Substitutions in an antibody Fv against a phosphocarrier protein

The target is the phosphocarrier protein from Salipaludibacillus.

Target sequence: MKVQKVIQVKDPFSVPAILSFVHLCSQYASDVYMYKGTIAYNPKCVLGAVQVMILLKESDEVTLIAEGSDAEEALGHIEEFFLSSCSPPVLKES

Starting Fv, with each chain numbered sequentially: VH: DVQLQESGPSLVKPSQTLSLTCSVTGDSISRFSWSWIRKFPGNRLEYMGYVTRSGSTRYNPSLKSRISITRDTSKNQYYLDLNSVTTEDTATYYCANLFLDYWGQGTLVTVSA VL: DIVLTQSPATLSVTPGNSVSLSCRASQSIQSDIHWYQQKSHESPRLLIKFASFLESGIPSRFSGSGSGTDFTLSINSVETEDFGMYFCQQSKERLPTFGGGTKLEIK

The predicted pose of the binder on its target:
């Protein structure tokens, strides 16, 4: 199964956020590809992910493609990560 | 912004179904995946499972014949059902996000005759 | 399943002293370990992600180290507010597991 999503970067990524992303992608058996423009990157590789993602800015677009048996769940959770935008949802306990 | 609050009975009899609600405010539950975790007397934590944005689920194998996690996006709530409970299911139950950085306050459920 | 073994089960310390809490994984999990604090009647609070990255708002007296199977949470100059339970959690797998916890208590 192959699924694709275009995601707009909300906030620049910190190194911990990039590591969280690499970890998330690595939990799935599906092949994952991250495109910035026409250049593909493997988000399961820490060094490659850091080199690319540290340069992403607000409003940049990335295309994510997942292919494999768990591709739909993989891409869904990856998109959920980008909705959180390196900042966890702010939960104020009162 | 996002707040999670567990609700449901504090006492359940053995063999019944334990049913809990997590009410989410501050964002739509359809945008995220959501978890249930429990803490037993003696402080052992057990991850129970999650429901995804599409409504699919993944459960702890030790519970999968008894557990159901569902949601109602119109009420912005998601639910835990645990069937055929015993006194060993006495625990504090927490709702949380998928990434476990946001937790509800927890609700103690005692299973006792 | 990835089993996390925390030691000691209970650690008594006089405020002002430093402590180290251990978490050992049954197989290599690289740096996919996270640390939580839980005080009485509170929900767990995330302290450290990925072995060594301190969460925003957590005091700098907390630190984490380790990779592979052996991980350590260190608290320099323990304060009275630090007493409570500490849990490690792995995220190498989609269904995480938790360690059994270490209770930090006043000596």

All structures and outcomes here are computed rather than measured, so read every binding effect as a prediction.

1. Q: How does predicted binding shift, if at all, with heavy-chain R53H? A: It shifts downward, and the starting design remains the running best. In CDR-H2, Arg53 forms a salt bridge with target Glu79 and a hydrogen bond to the backbone of target Gly76. Histidine is shorter and mostly uncharged, but the variant cannot be placed reliably on the target, so the cause is uncertain.

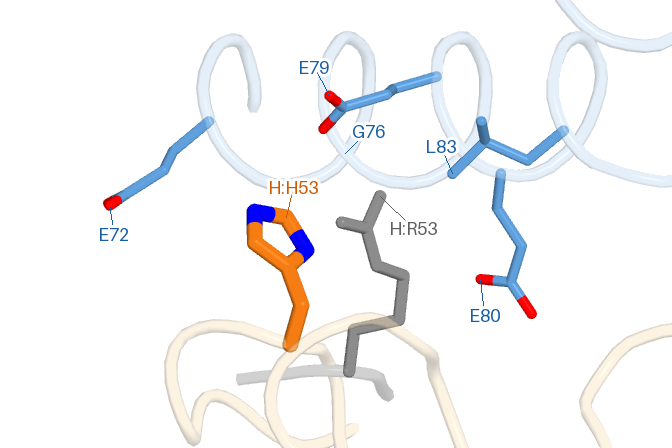
Heavy-chain R53H near target Gly76 and Glu79, with the old side chain gray, the new one orange and target residues blue. These views use one predicted model apiece and draw its polar contacts as dashes; the description keeps to bonds found in a majority of the models.

2. Q: Is heavy-chain R53K together with light-chain R94H a favourable change? A: No, it is predicted to be unfavourable, and both are dropped. Light-chain Arg94 lies against target Gln27 and Tyr28 and pairs with the target's acidic Asp70 and Glu73. Histidine would probably weaken those salt bridges, but no dependable structure emerges, and either substitution could be responsible.

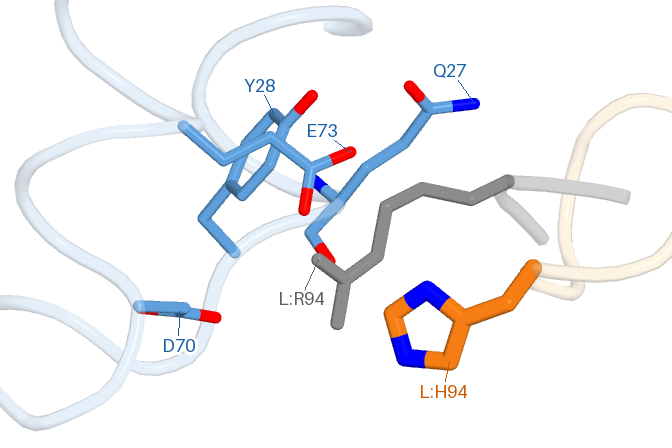
Light-chain R94H, overlaid on the earlier design's pose, with target Gln27, Tyr28, Asp70 and Glu73.

3. Q: Would you expect heavy-chain L98F to loosen the binder's hold? A: No, the modelled hold tightens, and this variant becomes the running best. Both leucine and phenylalanine at this CDR-H3 position rest against target His77. The partner is unchanged, so the gain may come from a broad aromatic ring fitting the histidine better than a branched side chain does.

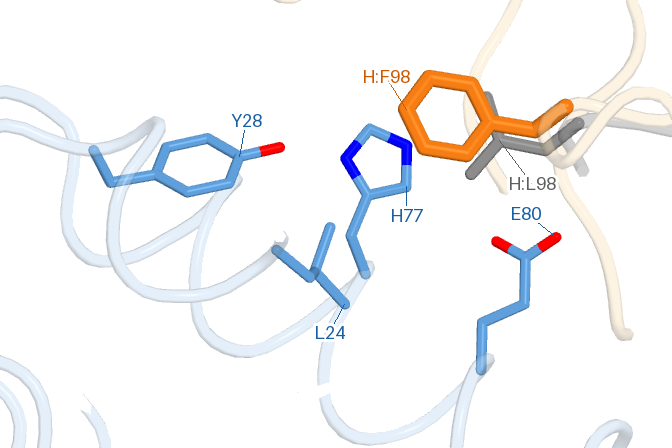
Heavy-chain L98F with target Leu24, Tyr28, His77 and Glu80.

4. Q: Rank light-chain F50Q plus K92W against the running best: which binds more strongly? A: The variant is predicted to be stronger, and both substitutions are kept. In CDR-L2, Gln50 trades packing on target Ser20 and His23 for a hydrogen bond to Ser20. In CDR-L3, Lys92 only grazes target Gln27, whereas Trp92 packs against target His23 and makes backbone hydrogen bonds to His23 and Gln27. The binder also shifts: light-chain Asp32 and Lys49 gain hydrogen bonds to target Ser20 and Ser85 respectively, while light-chain Ser91 loses its bond to target Gln27. Neither substitution can be credited alone.

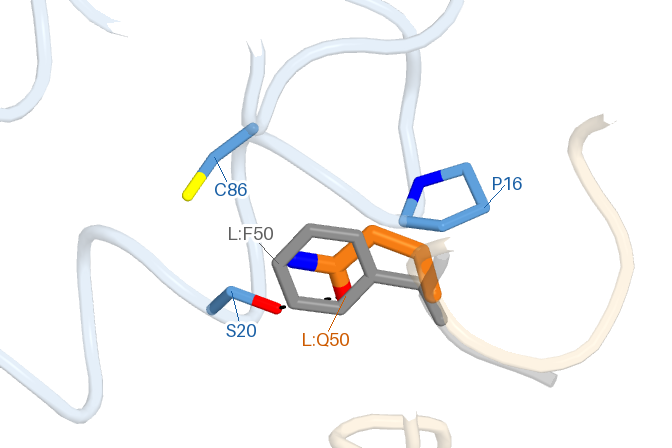
Light-chain F50Q, with the old binder overlaid on the new pose, near target Pro16, Ser20 and Cys86.

5. Q: Which way, if any, does heavy-chain F99H move binding? A: Predicted binding falls sharply, so Phe99 stays. This CDR-H3 ring sits among target Glu80, Phe81, Ser84 and Cys86. The variant yields no trustworthy bound arrangement, plausibly because a smaller, more polar ring is a poor partner for target Phe81.

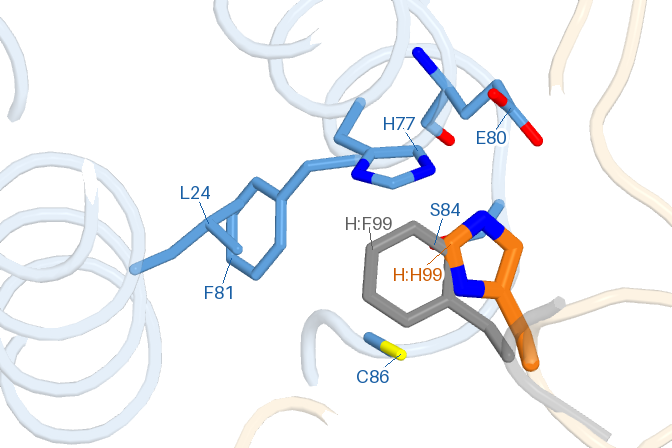
Heavy-chain F99H, overlaid on the earlier design's pose, with target Glu80, Phe81, Ser84 and Cys86.

6. Q: Could you say whether heavy-chain T52S with light-chain Q50F is favourable? A: Yes, the prediction is favourable, and both are carried forward. Heavy-chain Ser52 keeps threonine's contact with target Glu73, and nearby heavy-chain Ser56 gains a hydrogen bond to that glutamate. The restored light-chain Phe50 gives up the hydrogen bond to target Ser20 and lies against target Ala17, Ser20 and Phe81. Some packing on target Ser84 and Ser85 is lost elsewhere. Either site could supply the gain.

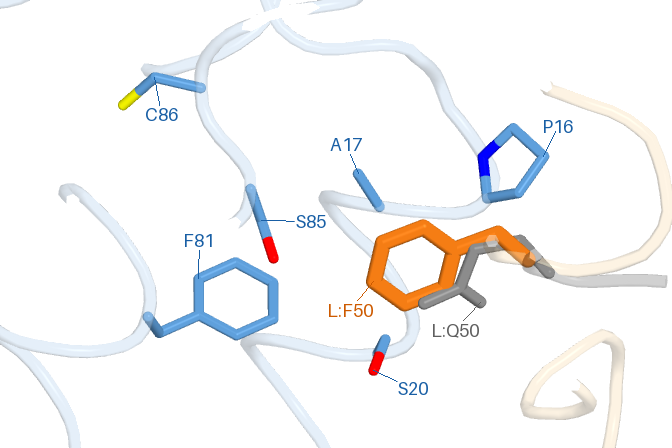
Light-chain Q50F with target Ala17, Ser20 and Phe81.

7. Q: Would heavy-chain S33Y loosen the hold on the target? A: Yes, the predicted hold loosens greatly, and Ser33 is retained. This CDR-H1 serine hydrogen-bonds to target His77 and Glu80, and its backbone also bonds to Glu80. Tyrosine is probably too bulky so close to the target helix, although the variant's placement is too uncertain to confirm that.

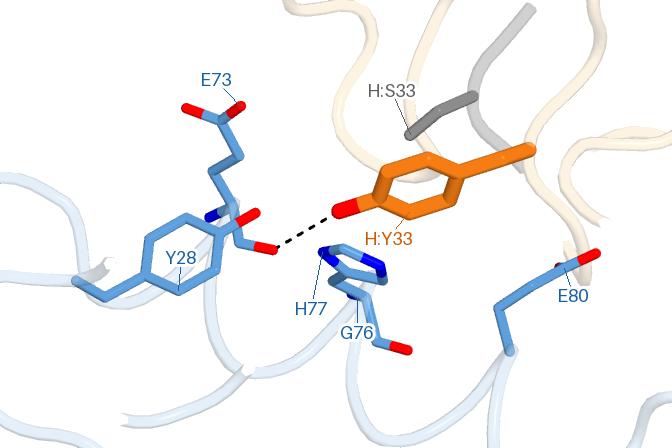
Heavy-chain S33Y with target Gly76, His77 and Glu80.

8. Q: Which binds more strongly, heavy-chain R53S or the running best? A: Neither; they look about equivalent in the prediction, so Arg53 stays. Serine gives up the salt bridge to target Glu79 and only skims the helix, while heavy-chain Ser33 loses a hydrogen bond to target Glu80. However, heavy-chain Arg31 takes over the pairing with Glu79, which may offset the losses.

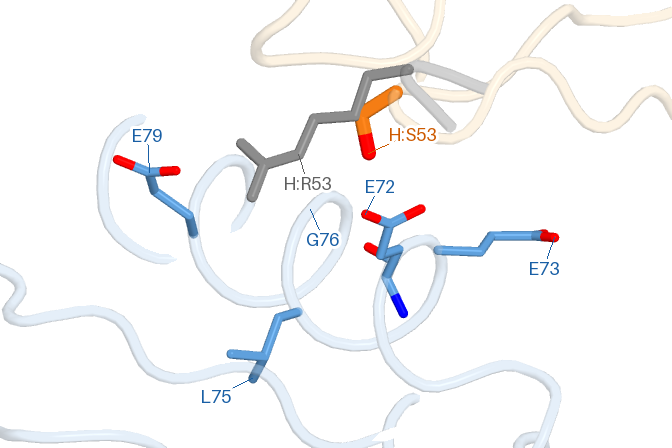
Heavy-chain R53S with target Glu72, Glu73, Gly76 and Glu79.

9. Q: How does binding shift, if at all, with light-chain E93T? A: Computed binding hardly shifts, and the substitution is not kept. Glutamate and threonine at this CDR-L3 position both merely brush target Gln27, so there seems to be little to gain or lose by removing the charge.

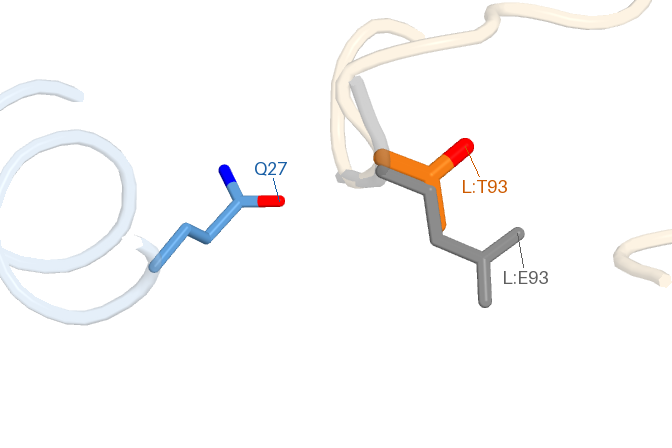
Light-chain E93T beside target Gln27.

10. Q: Is heavy-chain F99V with light-chain L54Y favourable for binding? A: No, the pair is modelled as unfavourable and is discarded. Heavy-chain Val99 touches target Ser84 but lacks phenylalanine's packing on target Glu80 and Phe81. Light-chain Tyr54 reaches target Val90, where leucine has no lasting contact. The lost ring is the likelier cause, given the F99H result, though the two effects are not separated.

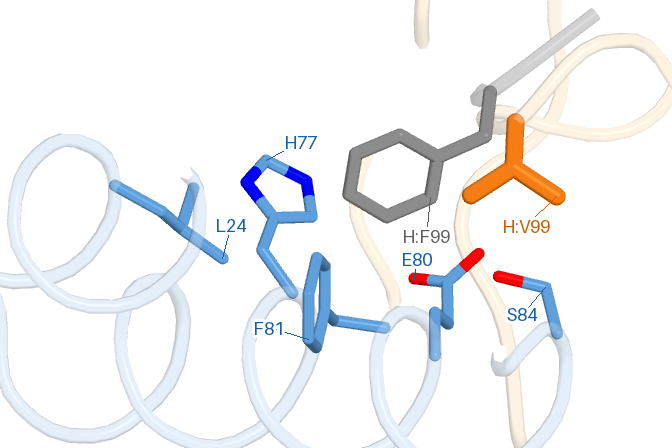
Heavy-chain F99V with target Glu80, Phe81 and Ser84.

11. Q: Would you expect heavy-chain R53N to loosen the hold? A: No, it is predicted to tighten it, and Asn53 joins the running best. In place of arginine's contacts with target Gly76 and Glu79, the amide hydrogen-bonds to the backbone of target Glu72. As with R53S, heavy-chain Arg31 picks up Glu79 and heavy-chain Ser33 loses a bond to target Glu80. Here, heavy-chain Phe32 also packs against Glu79, and the backbone of heavy-chain Phe98 bonds to Glu80. These additions, with a backbone bond that serine does not make, may explain asparagine's advantage.

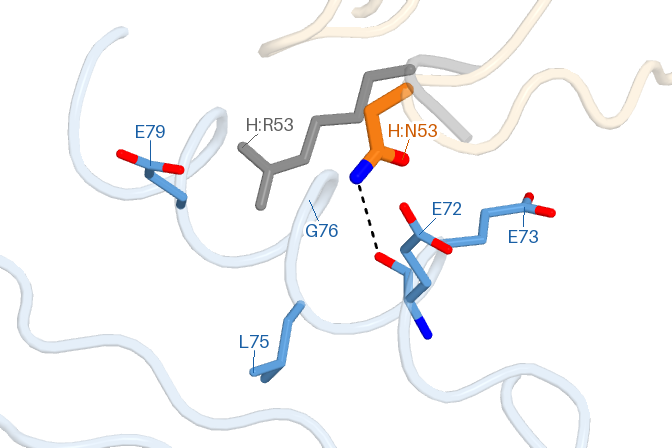
Heavy-chain R53N with target Glu72, Gly76 and Glu79.

12. Q: Rank light-chain F50Q, on its own, against the running best. A: Their predicted binding is about equal, and Phe50 stays. Glutamine loses the ring's contacts with target Phe81 and Ser85, but still touches target Ala17, reaches Cys86 and hydrogen-bonds to Ser20. This even trade suggests that light-chain K92W and heavy-chain T52S matter more in variants 4 and 6, although the surrounding designs differ.

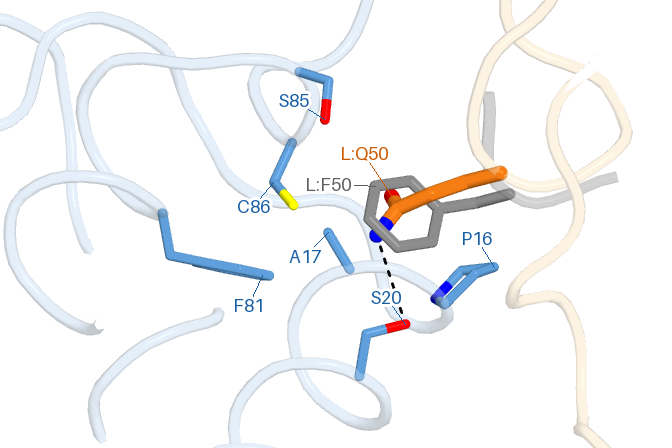
Light-chain F50Q with target Ala17, Ser20, Phe81 and Cys86.

13. Q: How does binding respond to light-chain S31F plus E55M? A: It shifts upward in the prediction, and both are adopted. In CDR-L1, Ser31 scarcely reaches target Pro16, whereas Phe31 covers target Pro16 and Leu19, and light-chain Phe53 gives up its Pro16 contact. In CDR-L2, Met55 settles against target Pro88, where glutamate has no stable partner. Both add nonpolar contact, a plausible source of the gain, but their shares are unknown.

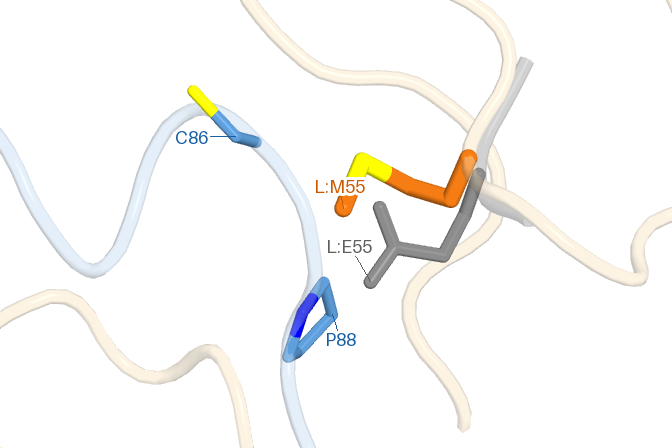
Light-chain E55M with target Cys86 and Pro88.

14. Q: Could you say whether heavy-chain N53D with light-chain W92Y helps binding? A: No, the computed effect is unfavourable, and neither is kept. Heavy-chain Asp53 loses the bond to the backbone of target Glu72, and heavy-chain Phe32 loses contact with target Glu79. Aspartate lacks asparagine's hydrogen-bond donor and may be repelled by target Glu72 and Glu73. Light-chain Tyr92 preserves the contacts with target His23 but not the backbone bond to target Gln27, so both substitutions may contribute.

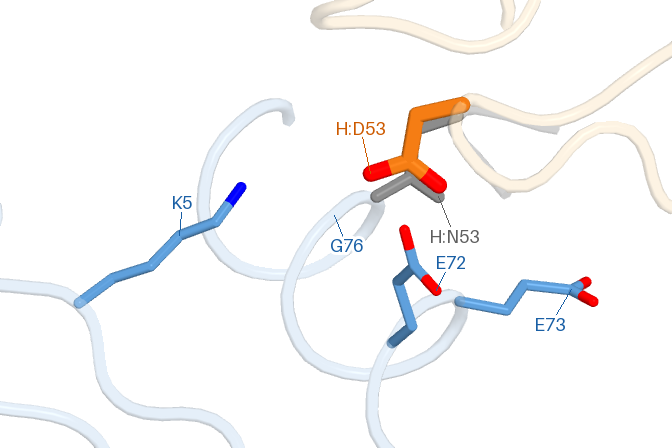
Heavy-chain N53D with target Lys5, Glu72, Glu73 and Gly76.

15. Q: Would heavy-chain S33Q with light-chain F50Y loosen the hold? A: Yes, the modelled hold loosens, and the running best stands. Heavy-chain Gln33 exchanges serine's hydrogen bond to target His77 for one to Glu80 and presses against target Gly76 and His77. Light-chain Tyr50 contacts target Cys86 instead of Phe81. Several contacts also form elsewhere, including a bond from heavy-chain Asn97 to target Glu80, so the contacts do not clearly explain the decline. Crowding at heavy-chain position 33 would fit the S33Y result.

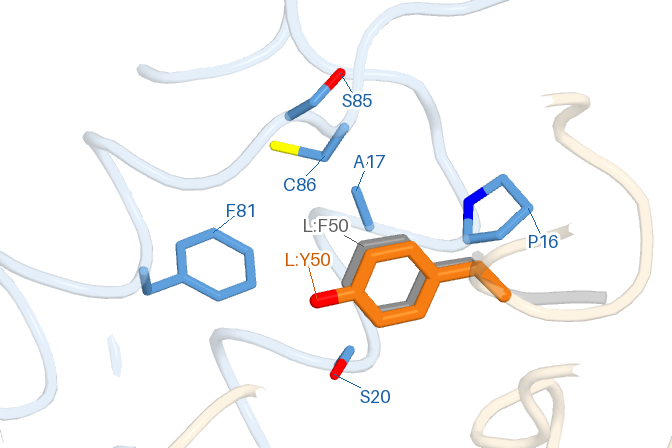
Light-chain F50Y with target Ala17, Ser20, Phe81 and Cys86.

16. Q: Which binds more strongly, light-chain W92T or the running best? A: The running best is predicted to, so Trp92 stays. Threonine keeps the backbone hydrogen bond to target Gln27 but loses both the packing and the backbone bond with target His23. The large indole probably supplies a surface for that histidine and helps position the loop.

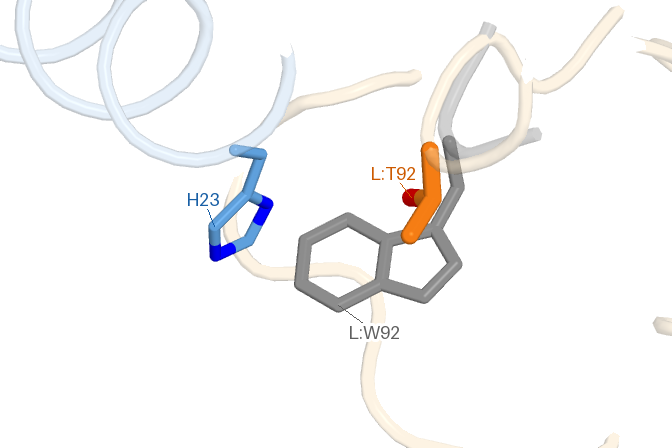
Light-chain W92T beside target His23.

The best design overall is variant 13, which is predicted to bind far better than the start and has a confidently modelled interface. It carries heavy-chain T52S, R53N and L98F, and light-chain S31F, E55M and K92W.

Final sequence: VH: DVQLQESGPSLVKPSQTLSLTCSVTGDSISRFSWSWIRKFPGNRLEYMGYVSNSGSTRYNPSLKSRISITRDTSKNQYYLDLNSVTTEDTATYYCANFFLDYWGQGTLVTVSA VL: DIVLTQSPATLSVTPGNSVSLSCRASQSIQFDIHWYQQKSHESPRLLIKFASFLMSGIPSRFSGSGSGTDFTLSINSVETEDFGMYFCQQSWERLPTFGGGTKLEIK

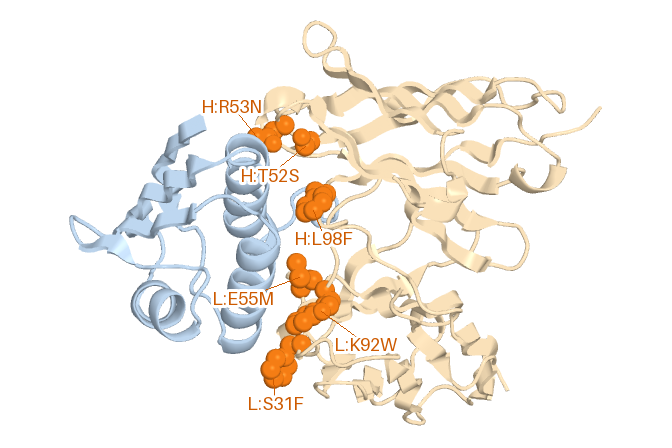
The whole final complex, with the target pale blue, the binder pale orange and side chains that differ from the start as orange spheres.

The predictions favour aromatic side chains against this target's helices: heavy-chain Phe98 on target His77, heavy-chain Phe99 on target Glu80 and Phe81, and light-chain Trp92 on target His23. Nonpolar light-chain Phe31 and Met55, favoured as a pair, extend the interface to target Pro16, Leu19 and Pro88. Light-chain position 50 accepts phenylalanine or glutamine, and position 93 glutamate or threonine.

Along the target's acidic helix, the predictions favour compact, neutral hydrogen-bonding residues, especially heavy-chain Ser33 and Asn53, while heavy-chain Arg31 and light-chain Arg94 supply salt bridges to target Glu79 and Glu73. They argue against bulk at heavy-chain position 33, histidine at heavy-chain 53 or 99, and shrinking light-chain Trp92 to threonine. Heavy-chain Asp53, Lys53 and Val99 and light-chain His94 also look best avoided, though that evidence comes only from paired substitutions.